Shaping a nanobody against a GABA receptor-associated protein

A tryptophan, the bulkiest of the amino acids, sits on a helix of gamma-aminobutyric acid receptor-associated protein-like 2, from Percomorphaceae. It belongs to a site that mixes hydrophobic side chains with lysines and arginines. What suits such a surface?

Target sequence: MKWMFKEDHSLEHRCVESAKIRNKYPDRVPVIVEKVSGSQIVDIDKRKYLVPSDITVAQFMWIIRKRIQLPSEKAIFLFVDKTVPQSSLTMGQLYDKEKDEDGFLYVAYSGENTFG

Starting nanobody: EVQLVESGGGLVQPGGSLRLSCAASGFTISDHFMSWVRQAPGKGLEWIGRIDFFGGLRYNPSLKSLVTISRDNSKNTLYLQMNSLRAEDTATYYCAKEKDLHEMSVDSPLYDYWGQGTTVTVSS

All structures and outcomes here are computed, and only experiments could confirm them. Each design mutates the best design so far, so mutated residues are always the nanobody's. Numbering is sequential along each chain, with no antibody scheme, and CDR1 to CDR3 are the nanobody's binding loops.

What happens with glycine in place of Phe33, leucine in place of Phe53 and aspartate in place of Ser108?

Prediction: The design ranks worse. It has no reliable pose, perhaps because it removes the rings that lay against target Pro52 and Ile63, though the three mutations cannot be separated.

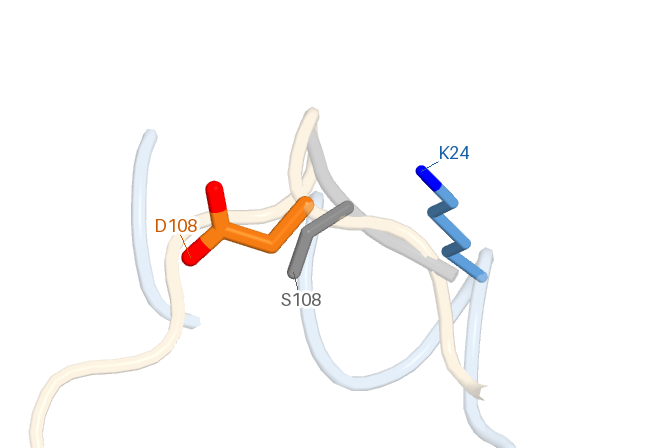
Aspartate replaces Ser108 near target Lys24, with the old side chain gray, the new orange and target residues blue. Throughout, dashed lines are the polar contacts of just the one model drawn; the text follows the consensus of the predictions, so the two can differ.

What about glutamine in place of Phe54 and valine in place of Ser105?

Prediction: Modelled affinity falls. Phe54 in CDR2 rested on target Gln59, Trp62 and Ile63, a largely hydrophobic patch that probably suits polar glutamine poorly. The new placement is uncertain.

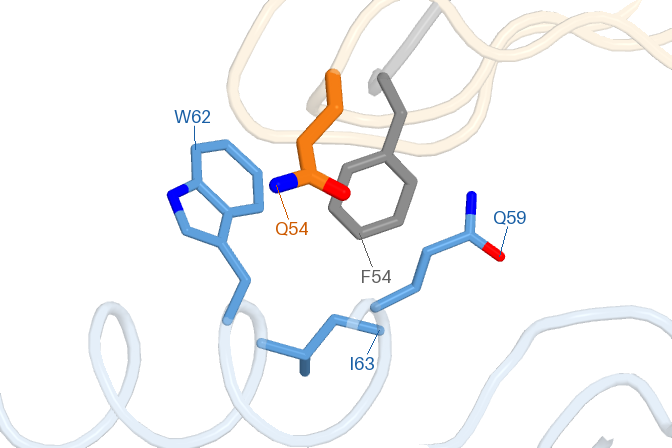
Glutamine replaces Phe54 near target Gln59, Trp62 and Ile63.

How does CDR3 take tyrosine in place of Leu101, arginine in place of Met104 and aspartate in place of Val106?

Prediction: The calculation disfavors them. No dependable pose emerges. Met104 covered target Arg28 and Leu50 while Val106 met target Ile21, and burying charges there is plausibly costly.

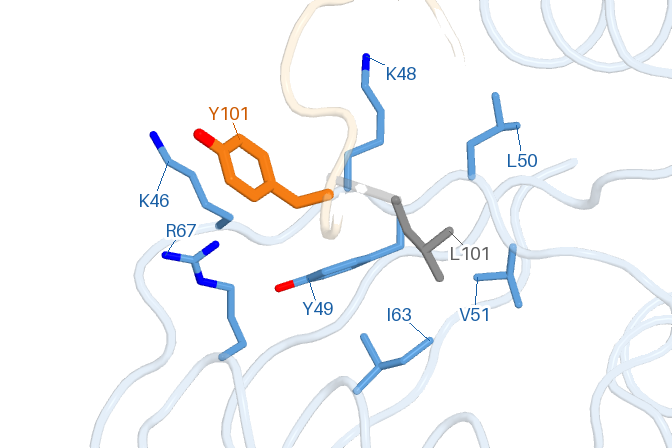
Tyrosine replaces Leu101 near target Tyr49, Leu50 and Val51.

And proline in place of Leu101, with glycine in place of Leu110?

Prediction: The modelled interface improves, and both mutations carry forward. Pro101 keeps the backbone hydrogen bond to target Leu50 and shifts its packing to target Tyr49. Its ring may steady the loop along that strand. Position 110 only grazes target Tyr25 either way.

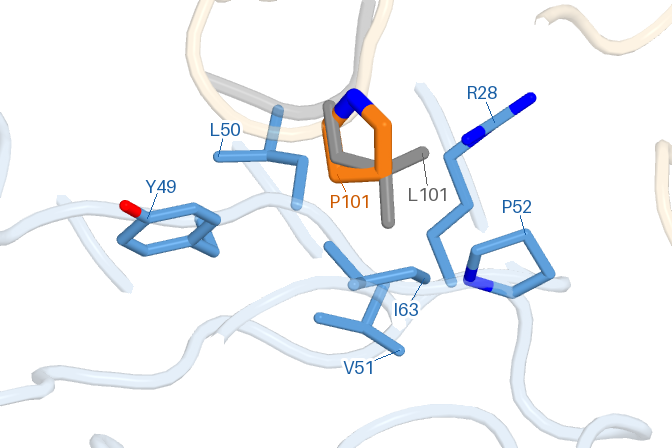
Proline replaces Leu101 near target Tyr49, Leu50 and Pro52.

What follows from alanine in place of Val106 and leucine in place of Gly110?

Prediction: Computed affinity rises, making this the best design so far. Ala106 still meets target Lys20 and Ile21, so a methyl group seems sufficient. The restored Leu110 gains a backbone hydrogen bond to target Tyr25 as binder Ser105 loses one.

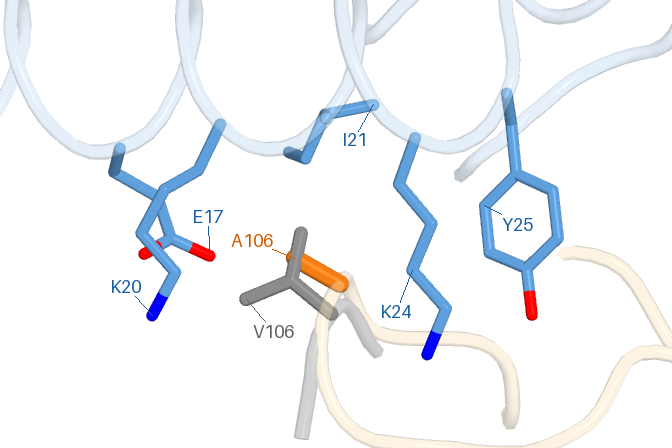
Alanine replaces Val106 near target Lys20, Ile21 and Lys24.

What about leucine in place of Pro101, aspartate in place of His102 and leucine in place of Met104?

Prediction: The ranking is essentially unchanged, and nothing is kept. Asp102 trades histidine's packing and hydrogen bond with target Arg67 for a salt bridge. Leu104 preserves methionine's contacts with target Tyr25, Arg28 and Leu50.

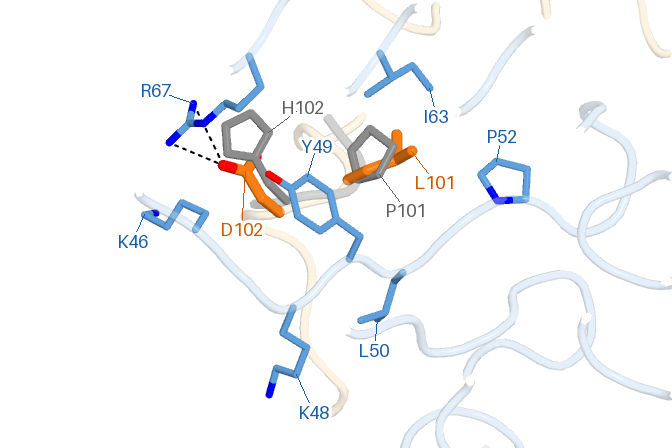
Leucine replaces Pro101 and aspartate replaces His102 near target Tyr49 and Arg67.

And leucine in place of Pro101 and aspartate in place of His102, now with isoleucine in place of Met104?

Prediction: Expected binding is weaker. Only position 104 differs from the previous design, so isoleucine trails leucine in this setting, possibly because it no longer lies against target Arg28.

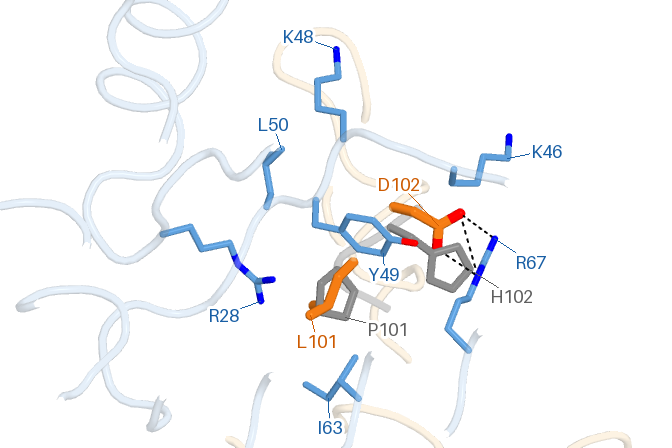
Leucine replaces Pro101 and aspartate replaces His102 near target Leu50 and Arg67.

How do leucine in place of Pro101, isoleucine in place of Met104 and aspartate in place of Ser108 fare?

Prediction: They rank worse. Asp108 retains the backbone hydrogen bonds to target Lys24 and Tyr25, but position 101 leaves target Tyr49 and position 104 leaves target Arg28, either of which may matter.

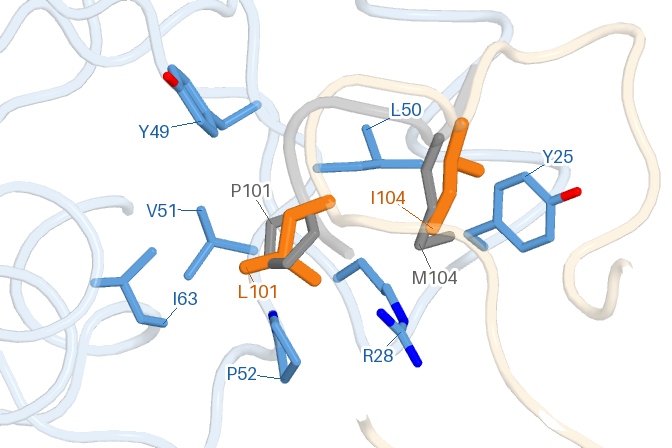
Leucine replaces Pro101 and isoleucine replaces Met104 near target Tyr25 and Leu50.

What comes of methionine in place of Phe33 and isoleucine in place of Pro109?

Prediction: The modelled interface deteriorates. Phe33 in CDR1 spanned target Pro52 and Ile55, whereas flexible methionine reaches only Pro52. Position 109 has little contact either way, though removing proline could loosen CDR3.

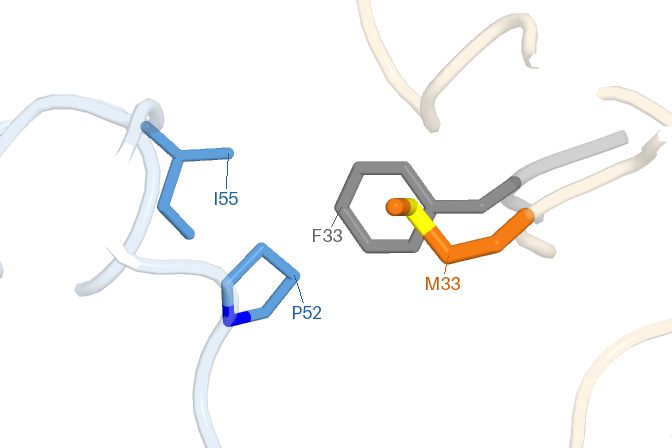
Methionine replaces Phe33 near target Pro52 and Ile55.

What about histidine in place of Arg50, asparagine in place of Arg58 and arginine in place of Pro101?

Prediction: Computed affinity falls sharply. The nanobody cannot be placed reliably. Both original arginines formed salt bridges with target Asp54, and Arg101 brings a long, charged chain where compact proline met target Tyr49.

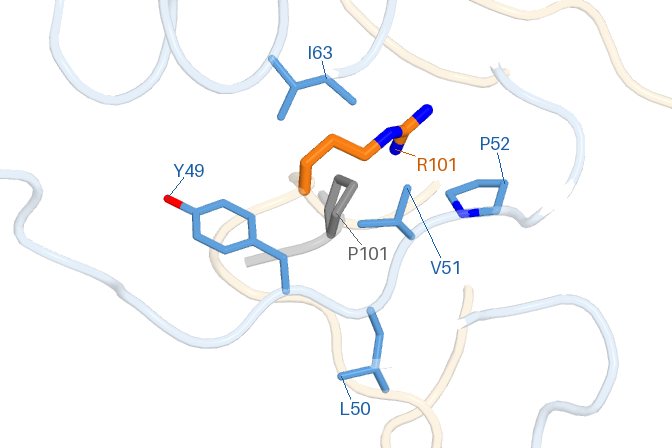
Arginine replaces Pro101, overlaid on the earlier pose, near target Tyr49 and Leu50.

What happens with leucine in place of Phe53, isoleucine in place of Met104 and glycine in place of Ser105?

Prediction: The calculation favors this design, and all three mutations stay. Leu53 gives up the ring's packing on the target helix, but binder Phe54 gains target Ile63 and binder Asp31 pairs with target Lys66, which may compensate. Ile104, on target Tyr25 and Leu50, appears acceptable in this combination.

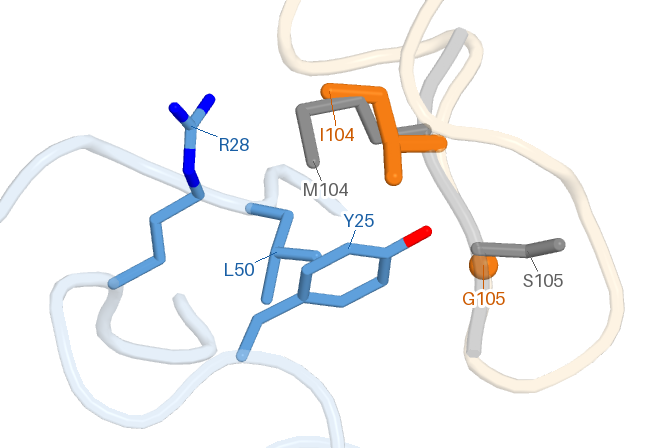
Isoleucine replaces Met104 and glycine replaces Ser105 near target Tyr25, Arg28 and Leu50.

And leucine in place of Arg50, with tryptophan in place of Asp107?

Prediction: Expected binding is far weaker. The mutations remove the charges that paired with target Asp54 and Lys20, respectively, and tryptophan's bulk may disturb CDR3. The pose is unresolved.

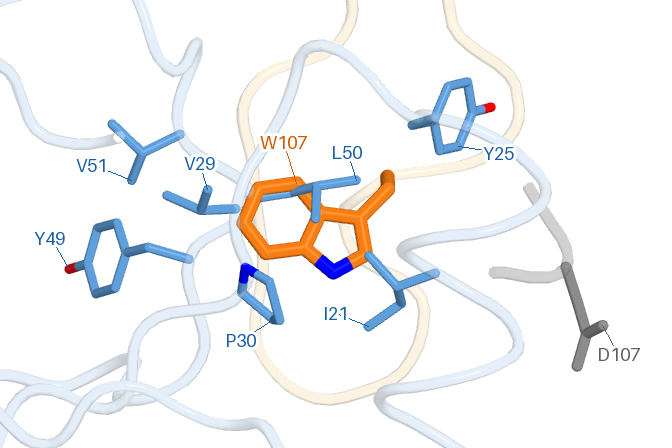
Tryptophan replaces Asp107, overlaid on the earlier pose, near target Ile21, Tyr25 and Leu50.

How do leucine in place of Pro101, phenylalanine in place of Pro109 and aspartate in place of Leu110 fare?

Prediction: They rank far worse. Leu101 actually touches more of the target, but Phe109 finds no lasting partner and Asp110 loses leucine's packing against target Arg28. Removing two prolines may leave the loop too flexible.

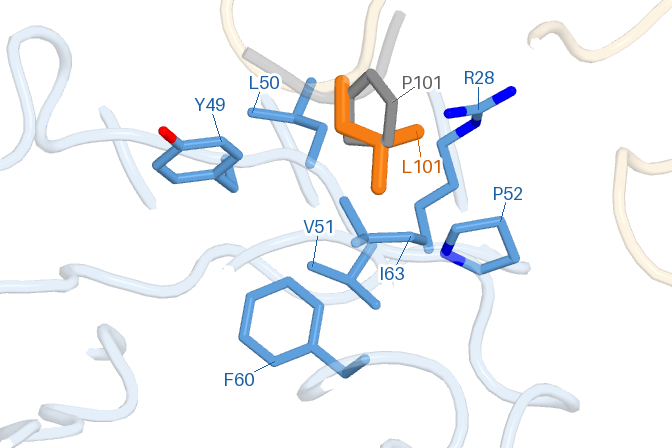
Leucine replaces Pro101 near target Tyr49, Val51, Pro52 and Ile63.

What about threonine in place of Asp52, phenylalanine in place of Leu53 and arginine in place of Gly105?

Prediction: The modelled interface deteriorates greatly. Phe53 regains target Trp62 and Ile63, yet binder Asp107 loses its salt bridge to target Lys20. Adding positive charge and removing negative charge may suit this basic site poorly.

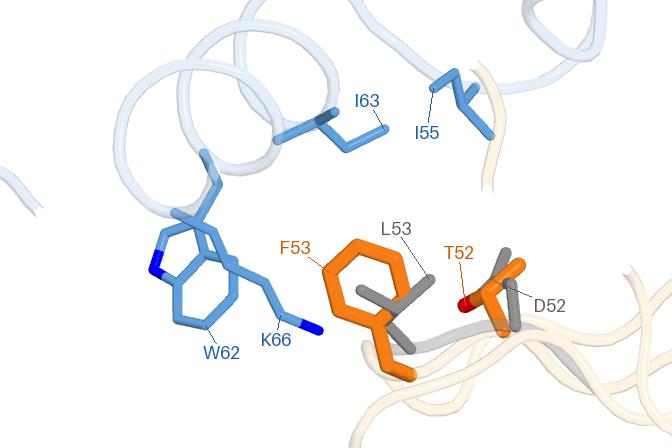
Phenylalanine replaces Leu53 and threonine replaces Asp52 near target Ile55, Trp62 and Ile63.

What does tyrosine do in place of both Pro109 and Leu110?

Prediction: The calculation strongly disfavors the pair. Leu110 had nestled against target Tyr25 and Arg28. Two large rings might distort this stretch, but without a trustworthy pose the cause stays open.

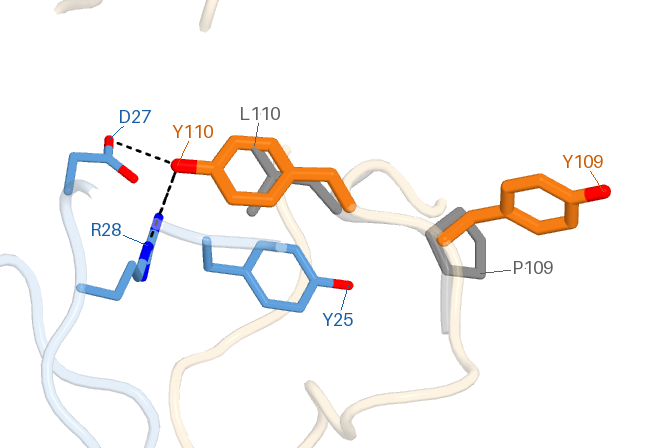
Tyrosines replace Pro109 and Leu110 near target Tyr25, Asp27 and Arg28.

And glycine in place of Asp31, glutamine in place of Arg50 and aspartate in place of Gly105?

Prediction: Modelled binding is stronger, giving a new best design so far. Gly31 meets target Lys66 through a backbone hydrogen bond instead of a salt bridge. Gln50 gives up the bridge to target Asp54 but removes a positive charge beside target Arg28, while Asp105 adds a negative one near target Lys24. Better charge balance is a plausible explanation.

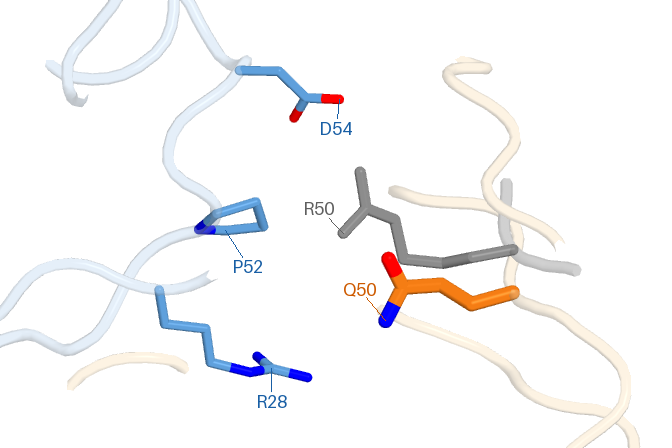
Glutamine replaces Arg50 near target Arg28, Pro52 and Asp54.

What follows from glutamate in place of His102 and tyrosine in place of Ser108?

Prediction: Computed affinity falls. Glu102 forms a salt bridge with target Arg67, and binder Glu103 gains others. However, Tyr108 loses the backbone hydrogen bond to target Lys24 and binder Asp105 approaches the like-charged target Glu17, which may outweigh those gains.

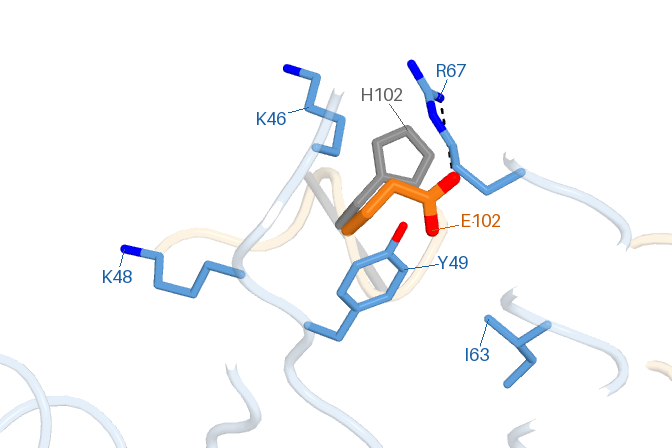
Glutamate replaces His102 near target Lys46, Tyr49 and Arg67.

What about glycine in place of Arg58, glutamate in place of Asp105 and valine in place of Leu110?

Prediction: This design ranks far worse. Its placement is uncertain, but glycine cannot reproduce the way Arg58 leaned on target Pro52 and paired with target Asp54, a likely contributor.

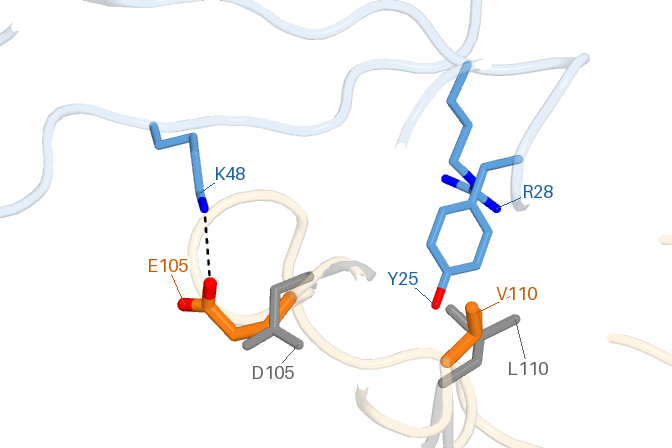
Glutamate replaces Asp105 and valine replaces Leu110 near target Tyr25, Arg28 and Lys48.

How do asparagine in place of His102 and isoleucine in place of Ser108 fare?

Prediction: Expected binding is much weaker. No clear pose results. Asparagine lacks the ring that lay among target Lys46, Tyr49 and Arg67, and branched isoleucine may strain the backbone near target Lys24.

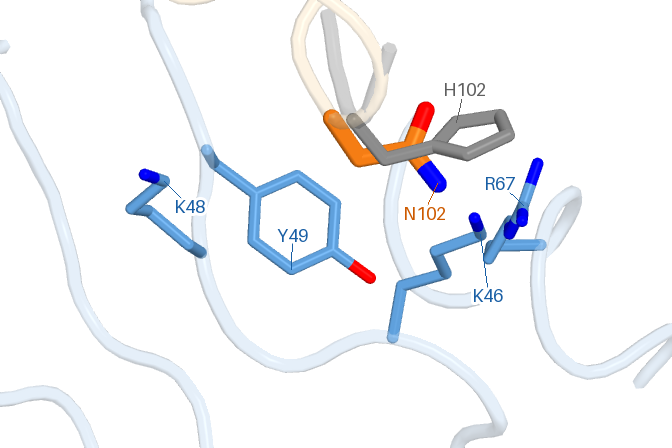
Asparagine replaces His102 near target Lys46, Tyr49 and Arg67.

The best design overall differs from the start by Gly31, Gln50, Leu53, Pro101, Ile104, Asp105 and Ala106. It ranks far better than the start, and its interface is predicted with confidence.

Final nanobody: EVQLVESGGGLVQPGGSLRLSCAASGFTISGHFMSWVRQAPGKGLEWIGQIDLFGGLRYNPSLKSLVTISRDNSKNTLYLQMNSLRAEDTATYYCAKEKDPHEIDADSPLYDYWGQGTTVTVSS

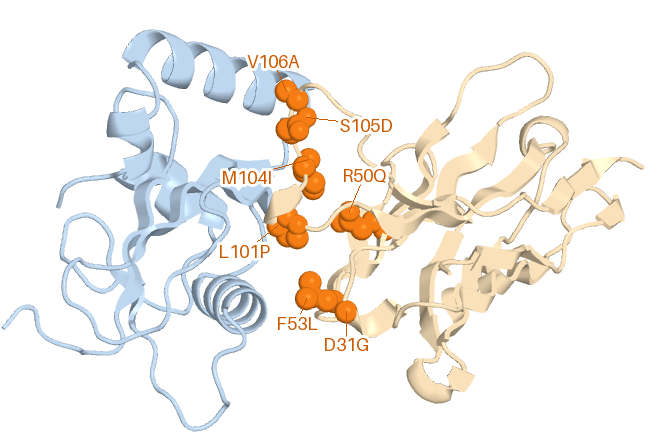
The final complex, with the target pale blue, the nanobody pale orange and side chains that differ from the start as orange spheres.

Because the mutations come in groups, lessons about single positions are inferences. The predictions favor a CDR3 whose backbone bonds to target Leu50 and Lys24, with proline at 101 and histidine at 102 beside the target's strand. They favor a medium hydrophobic side chain at 104 and leucine at 110 against target Tyr25, a small nonpolar one at 106 against target Ile21, and aromatic rings at 33 and 54 for target Pro52 and Trp62, respectively.

Around that core, the calculations favor complementary charges: binder Arg58 with target Asp54, binder Glu98 with target Arg28, and binder Asp107 with target Lys20. They argue against extra positive charge facing this basic site, charges at 104 or 106, and larger replacements for Ser108 or Pro109. A new salt bridge or broader packing does not by itself ensure stronger predicted binding.